# Editing a nanobody against an archaeal ArsR-type protein

The target was an archaeal protein containing an ArsR-type helix-turn-helix domain, and the sequence used may be just one domain of it. Its site joined a helical face, rich in acidic and aromatic side chains, to a pair of strands and their basic connecting loop.

Target sequence: MAIIGSAKKELLEAIGREPSHGYELSERVGISKSSVYDHLGDLFESDLVKFKKRGRRKVYELTDKGEKLLEALE

Starting nanobody: QVQLVESGGGLVQAGGSLRLSCAASGRTDYVYLMGWFRQAPGKEREFVAAIKKITGSTYYADSVKGRFTISRDNAKNTVYLQMNSLKPEDTAVYYCAAIDLSAGLEPGDDLYDYWGQGTQVTVSS

The two are predicted to dock like this:
């Protein structure tokens, strides 16, 4: 299993509890907005997260792969 | 705040090839997906191909698999669409599009944040 940084793990956990916009994730996880989008980029590239449109927002949610990864990290 | 500039369109005989280019400029830090759509007269715009920035993972519409190849040059922030074995059915305006993970979305159903002006591809029989 690949090593995942604590910020990325916290983001996956937060998204898993409640799909969220990136700015909300910044507040919920306690890291800067730019750091959130750097991490979301990596998670998106690894197919661990996806997004849906709600109004004018990208709302991030876990893929099936992302959910299985979190379960494996328990 | 991202501009997409397409080039490479034109007139080509059936069975021929064209290569489209799309250069991205501006604040591209969080542009993690770029791709191509096309729209033929009287039809809805349809997905053609897309490529991710870091992994280079590619995605194709069934109608173009095996004939079209998307690729990217990170140093130039440019994606390419190599179109081989062209058919009259491929005639359309081809649009470059990009997803910026930090950007909000426009009203409507589009998930892509930025669009180019489009380039005409015409395949004669």
């Amino acid at each position: 299993m690949a090593i995942i940084g604590s910020a990325k793990k916290e983001l996956l956990e937060a998204i898993g509890r409640e799909p969220s916009h990136g700015y909300e994730l910044s507040e919920r996880v306690g890291i800067s907005k730019s750091s959130v989008y750097d991490h979301l980029g990596d998670l998106f590239e690894s197919d661990l997260v996806k997004f849906k449109k709600r109004g004018r927002r990208k709302v991030y949610e876990l893929t099936d792969k992302g959910e299985k990864l979190l379960e494996a990290l328990e | 705040q991202v501009q997409l500039v397409e080039s490479g369109g034109g007139l080509v005989q059936a069975g021929g090839s064209l290569r489209l280019s799309c250069a991205a400029s501006g604040r591209t830090d969080y542009v993690y997906l770029m791709g191509w759509f096309r729209q033929a007269p009287g039809k809805e715009r349809e997905f053609v191909a897309a490529i991710k920035k870091i992994t280079g993972s590619t995605y194709y519409a069934d109608s173009v698999k095996g004939r079209f190849t998307i690729s990217r040059d990170n140093a130039k922030n440019t994606v390419y669409l190599q179109m081989n074995s062209l058919k009259p059915e491929d005639t359309a305006v081809y649009y470059c599009a990009a997803i910026d993970l930090s950007a909000g979305l426009e009203p409507g159903d589009d998930l892509y944040d930025y669009w180019g002006q489009g380039t005409q591809v015409t395949v004669s029989s």

All structures and binding outcomes here were computed predictions, not measured results. Residues were numbered sequentially along each chain, not by an antibody scheme. Each step edited the baseline, meaning the best design up to that point.

## The helical face and its aromatic neighbors

Step 1, Y32R+Y59A, ranked higher than the starting design. In CDR1, Tyr32 had rested against target Gly41, Phe44 and Glu45. Arginine kept that packing while adding salt bridges to target Asp42 and Glu45 and hydrogen bonds to the backbone of Asp38 and Gly41. A long, positive side chain plausibly suited this acidic helix, although the edit was not tested alone. In CDR2, Y59A removed only a glancing contact with target Asp47. Both edits were carried forward.

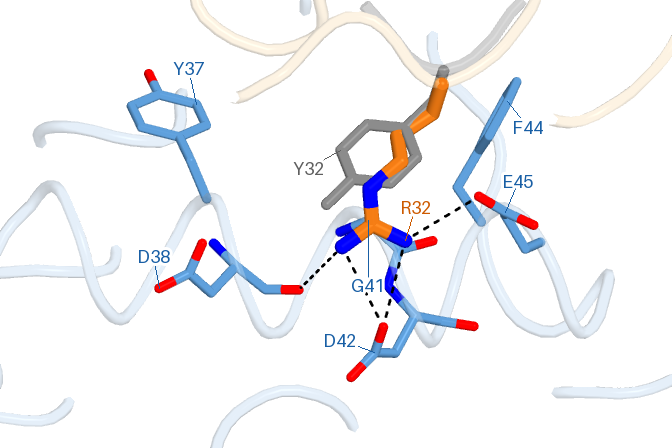
Y32R beside target Asp38, Gly41, Asp42 and Glu45, with the old side chain gray, the new one orange and target residues blue. In every panel, a dashed line is a polar contact in that particular model; a bond that most other predictions lack is treated as absent in the text.

In step 2, K52N+I99P scored far below the baseline. Lys52 in CDR2 had bonded to the backbone of target Phe44 and paired with Asp47, while Ile99 in CDR3 lay against target Phe51. The variant could not be placed reliably, so its contacts were unknown. Proline may have distorted the base of CDR3.

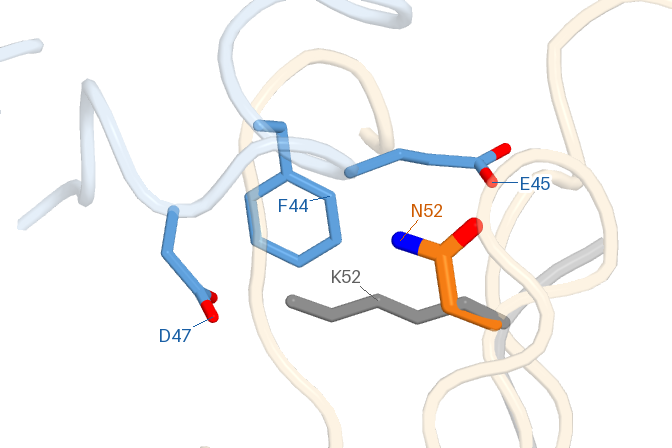
K52N, overlaid on the baseline pose, near target Phe44, Glu45 and Asp47.

Step 3, K52N+I99F, left predicted affinity about unchanged and was not kept. Binder Asn52 bonded to target Glu45, and the larger Phe99 reached both target Phe44 and Phe51. The pose shifted, bringing CDR1 to target Tyr23 but costing binder Arg32 its bonds to the helix backbone. With K52N tolerated here, proline became the likelier cause of the drop in step 2.

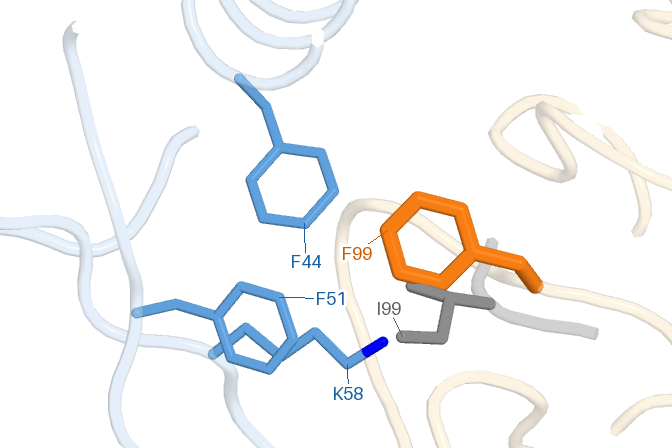
I99F among target Phe44, Phe51 and Lys58.

The calculation strongly disfavored R32N+K52Y in step 4. These edits removed two positive charges that had paired with target Asp42, Glu45 and Asp47. No dependable pose emerged, but a poorer charge match was a reasonable explanation.

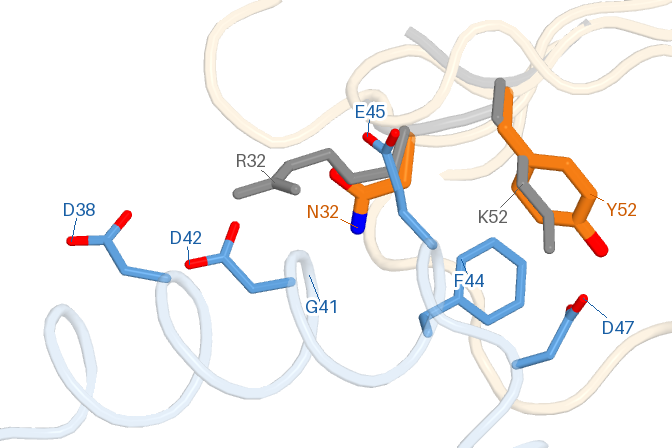
R32N+K52Y, overlaid on the baseline pose, near target Asp42, Glu45 and Asp47.

## CDR3 between the helix and the strands

L101R+E106Y, step 5, ranked far lower. Binder Leu101 had nestled against target Phe44 and Phe51, and binder Glu106 had formed a salt bridge with target Arg56. The new geometry was uncertain, though putting a charge into an aromatic patch and removing an ion pair could both have been costly.

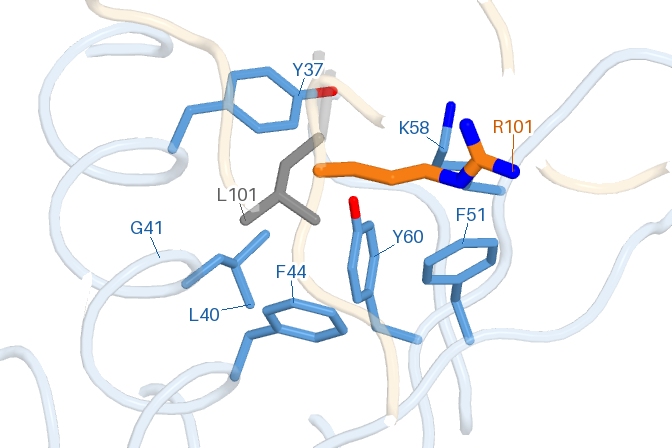
L101R, overlaid on the baseline pose, among target Phe44, Phe51 and Tyr60.

With S102G+P107R in step 6, predicted affinity decreased sharply. Glycine gave up most of the contact between binder Ser102 and target Tyr37. Arg107 only grazed target Lys53 and Gly55, and the backbone of binder Glu106 lost its bond to that lysine. Adding a glycine while removing a proline may have loosened CDR3.

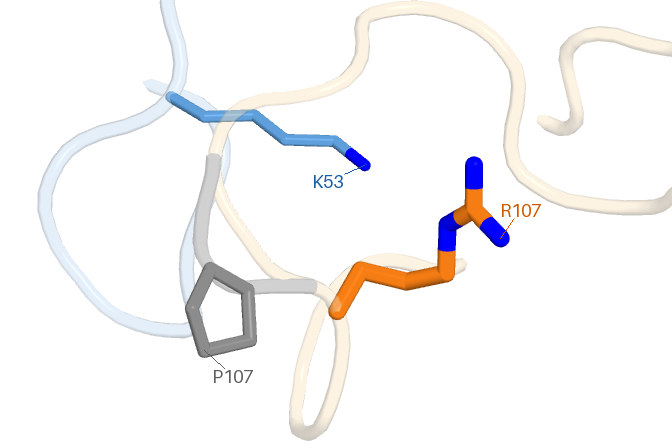
P107R near target Lys53, with the earlier binder overlaid on the new pose.

Step 7 tried K53R+L101Y, which scored far below the baseline. The binder's own Lys53 had only brushed target Glu45, whereas its Leu101 sat in the aromatic patch. The bulkier, more polar tyrosine was therefore the stronger suspect, but there was no trustworthy pose to check.

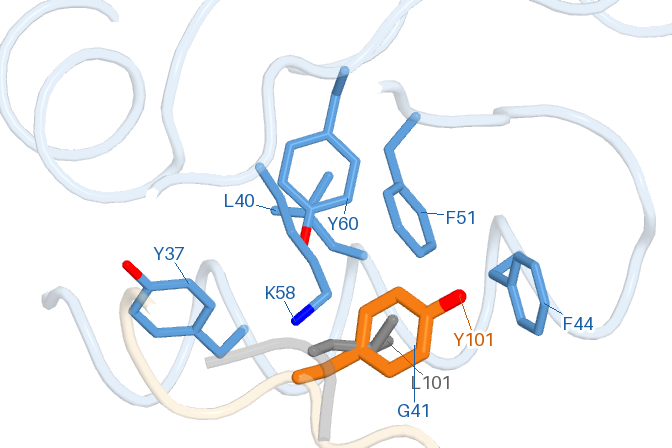
L101Y among target Tyr37, Phe44, Phe51 and Tyr60.

In step 8, L101A+L105V was predicted to destabilize the complex greatly. Binder Ala101 kept its backbone bond to target Tyr60 but no longer reached Phe44 or Phe51. Binder Val105 reproduced leucine's contacts with target Lys53, Arg56 and Lys58, which pointed to the lost hydrophobic packing at position 101 as the main cost.

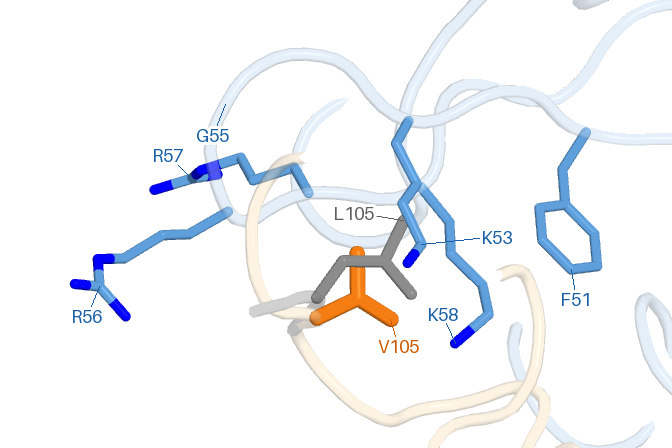
L105V beside target Lys53, Arg56 and Lys58.

S102A+P107Q ranked far lower in step 9. Binder Ser102 had leaned on target Tyr37, and Pro107 had scarcely met target Lys53. The variant had no reliable placement, and those modest contacts did not explain so large a drop.

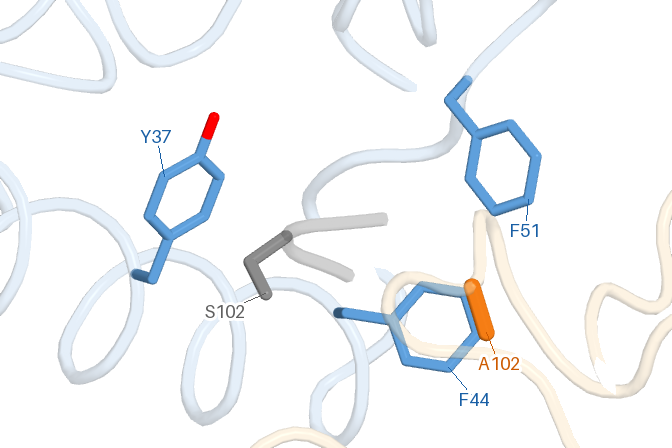
S102A, overlaid on the baseline pose, near target Tyr37, Phe44 and Phe51.

## The acidic helix and the basic loop

Step 10, T55S+S102N+G108Y, was strongly disfavored by the calculation. Binder Ser55 and Asn102 preserved the contacts with target Glu45 and Tyr37, respectively. Tyr108, however, lost the backbone bond that glycine had made to target Lys53. Across the interface, binder Arg32 lost its bonds to the helix backbone and its salt bridge with target Asp42, suggesting that the disturbance had spread.

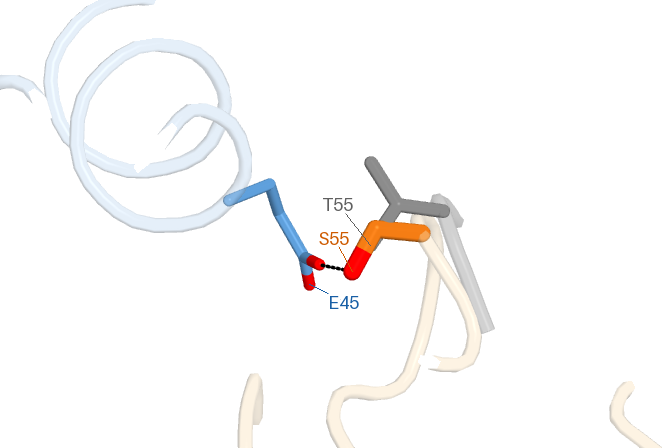
T55S beside target Glu45.

With L33R+P107G in step 11, predicted affinity decreased steeply. Binder Leu33 had covered part of target Phe44, while Pro107 made little contact. No pose was credible enough to show new contacts. Charge beside the hydrophobic patch, a more flexible CDR3, or both may have been responsible.

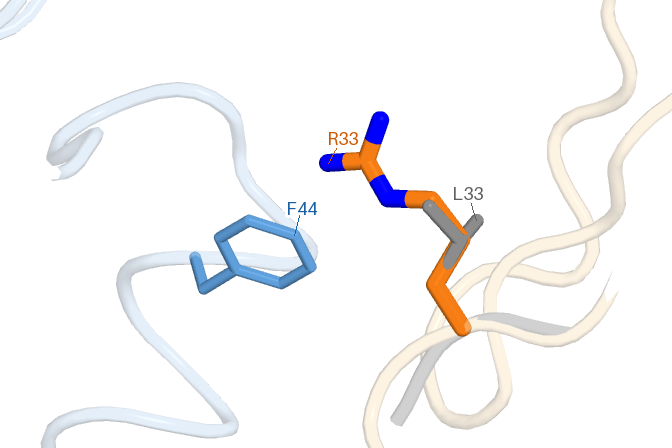
L33R, overlaid on the baseline pose, beside target Phe44.

Step 12 combined R32Y+I54K+E106K and scored far below the baseline. Tyrosine retained the packing at binder position 32 but none of arginine's polar contacts. Lys106 lost the salt bridge to target Arg56 and brought a like charge near it. A new salt bridge from binder Lys54 to target Asp42 apparently could not compensate.

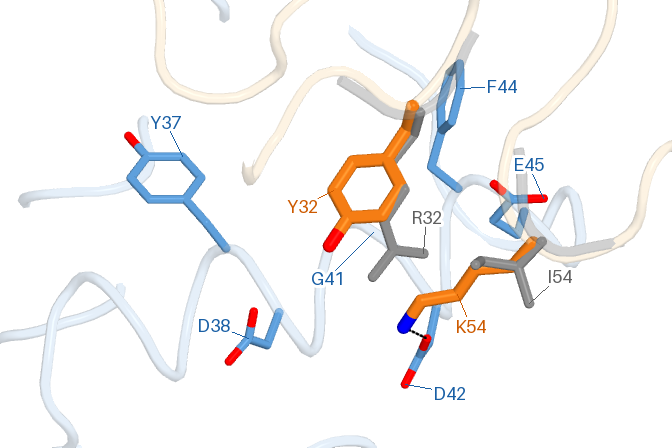
R32Y+I54K facing target Asp38, Asp42, Phe44 and Glu45.

R32Y+K53L+D100E, step 13, ranked far lower. It removed the arginine that had paired with target Asp42 and Glu45. Binder Lys53 had been peripheral, and Asp100 had bonded to target Lys58 through its backbone. Losing Arg32 probably contributed, although the variant's pose was too uncertain to interpret.

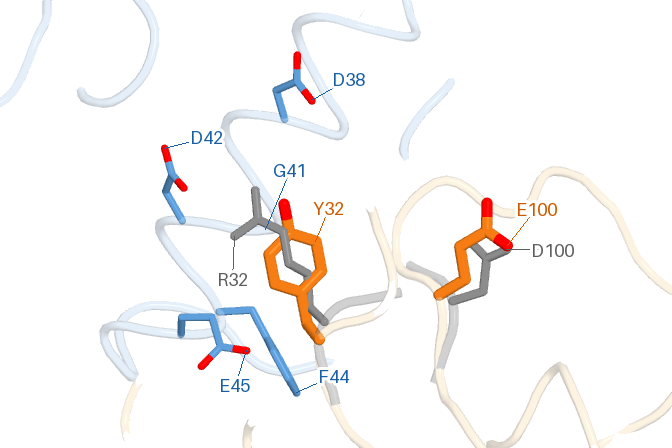
R32Y+D100E with target Asp38, Asp42, Phe44 and Glu45.

In step 14, R32N+L101A+G108L was predicted to destabilize the complex severely. The replaced residues had engaged the target's acidic helix, aromatic patch and Lys53, respectively. With all three changed and no convincing pose, their effects could not be separated.

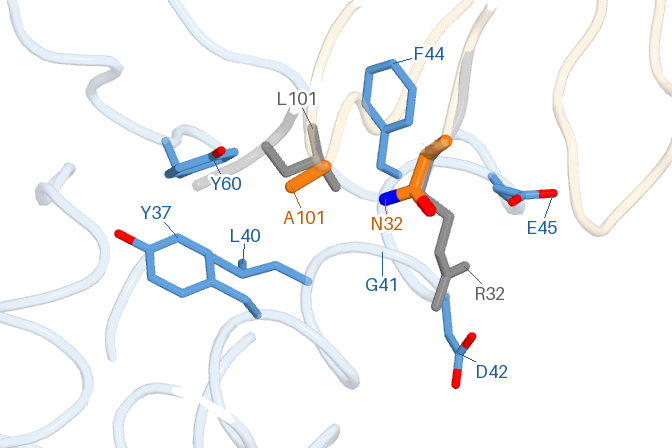
L101A+R32N, overlaid on the baseline pose, near target Asp42, Phe44, Glu45 and Tyr60.

## The rims around target Tyr37 and Arg56

Step 15, Y30W+L105G, scored above the baseline. In CDR1, Trp30 kept tyrosine's packing against target Ser34 and Tyr37 and added a hydrogen bond to Asp38, a natural partner for an indole NH. Binder Gly105 gave up packing against target Lys53 and Lys58 but held its main-chain bond to Arg56. That suggested leucine's bulk was dispensable there, whichever edit drove the gain. Both entered the baseline.

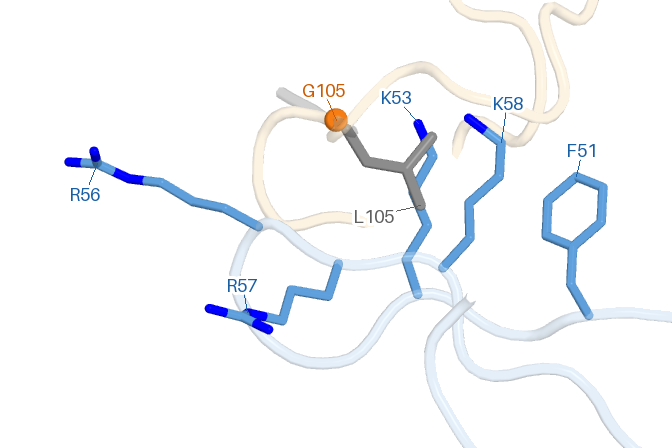
L105G beside target Lys53, Arg56 and Lys58.

I54R+T55S+G105A ranked about level with the baseline in step 16 and was not adopted. Binder Arg54 added a salt bridge to target Asp42, and Ala105 touched target Lys53 and Arg57. Binder Ser55 kept its hydrogen bonds to target Glu45 but lost threonine's packing. The gains and losses may have cancelled.

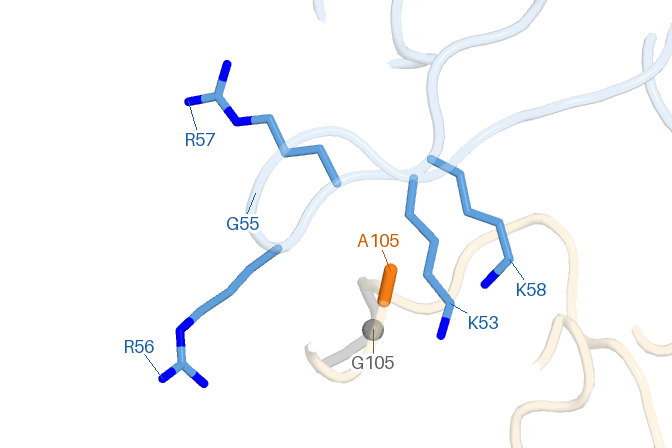
G105A beside target Lys53, Arg56, Arg57 and Lys58.

Step 17, K53H+S102F, was heavily disfavored by the calculation. Binder Lys53 had made only slight contact with target Glu45, while Ser102 lay against target Tyr37. A rigid phenyl ring may have crowded that spot, but no reliable model of the complex was available to confirm it.

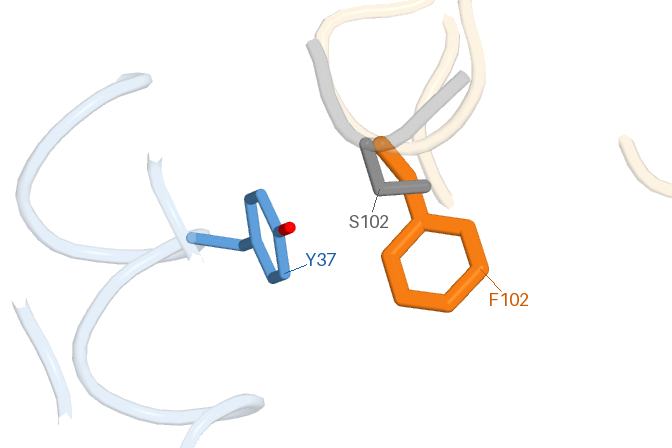
S102F beside target Tyr37.

Step 18 introduced S102E+G105A+D109E, and predicted affinity increased. Binder Glu102 stayed against target Tyr37 and reached Tyr23 with a hydrogen bond, a good use of a carboxylate. Target Lys53 gained packing from Ala105, a light touch from Glu109 and a bond from the backbone of Gly108. Binder Leu101 exchanged its packing with target Gly41 for Tyr60. No single edit could be credited, and all three were carried forward.

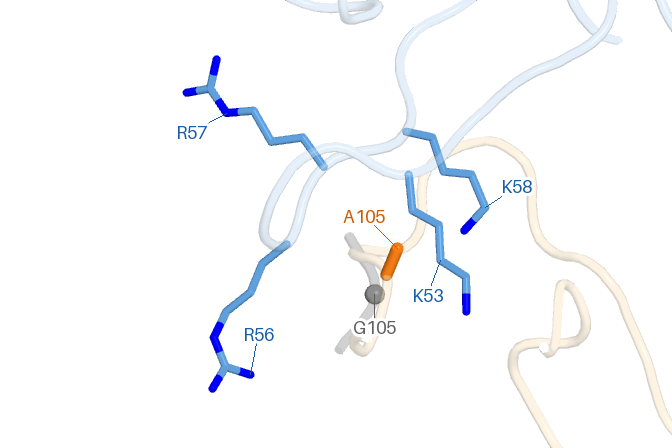
G105A near target Lys53, Arg56 and Lys58.

Step 19, E102M+G108A, ranked lower and was set aside. Methionine maintained contact with target Tyr37 but lost the bond to Tyr23. Alanine lost the backbone bond to target Lys53, and binder Leu101 no longer packed against target Tyr60. Undoing these contacts from step 18 plausibly explained the decline.

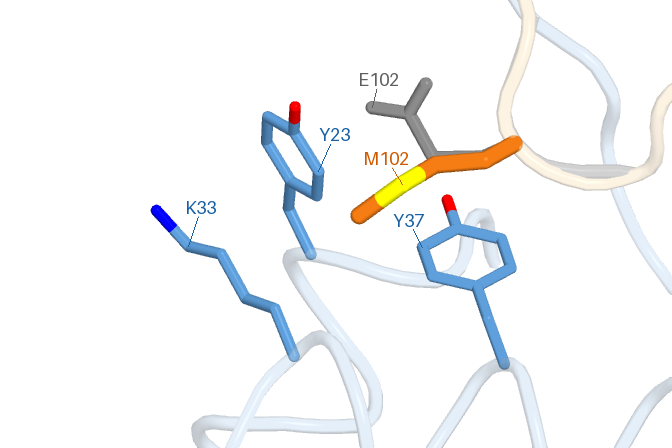
E102M near target Tyr23, Lys33 and Tyr37.

## The whole interface

The best design came from step 18 and carried Y30W+Y32R+Y59A+S102E+L105A+D109E relative to the start. It ranked far higher than the starting nanobody, and its interface was predicted with confidence.

Final nanobody: QVQLVESGGGLVQAGGSLRLSCAASGRTDWVRLMGWFRQAPGKEREFVAAIKKITGSTAYADSVKGRFTISRDNAKNTVYLQMNSLKPEDTAVYYCAAIDLEAGAEPGEDLYDYWGQGTQVTVSS

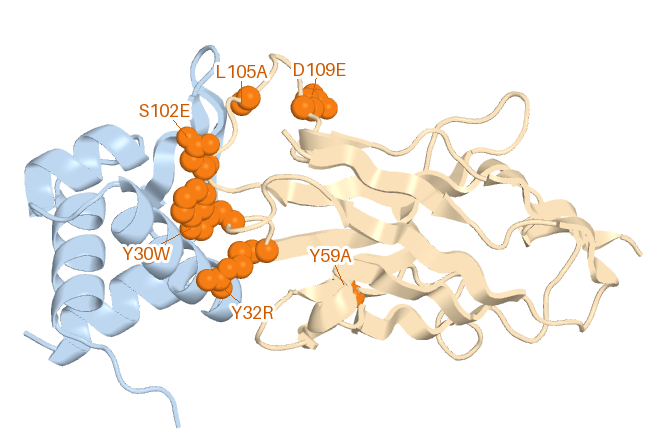
The final complex, with the target pale blue, the binder pale orange and side chains that differ from the start as orange spheres.

The predictions favored a hydrophobic center with complementary polar groups on either side. Binder Leu101, supported by Leu33, Ile99 and Leu111, covered the patch formed by target Phe44 and Phe51. Along the acidic helix, the favored binder offered a long cation at position 32, an aromatic hydrogen-bond donor at 30, and CDR2 backbone and hydroxyl groups for target Glu45. An acceptor at binder position 102 reached target Tyr23. At the basic strands and loop, the preferred CDR3 relied on backbone hydrogen bonds, with a small residue sufficing at 105, glycine at 108, and acidic Glu106 and Asp113 opposite target Arg56 and Lys58.

The calculations disfavored variants that replaced binder Arg32, Leu101, Glu106, Pro107 or Gly108, or that put proline at 99 or arginine at 33. Those edits always came with others, so each warning remained an inference. An extra salt bridge from binder position 54 was not enough to raise predicted affinity in either variant that formed one.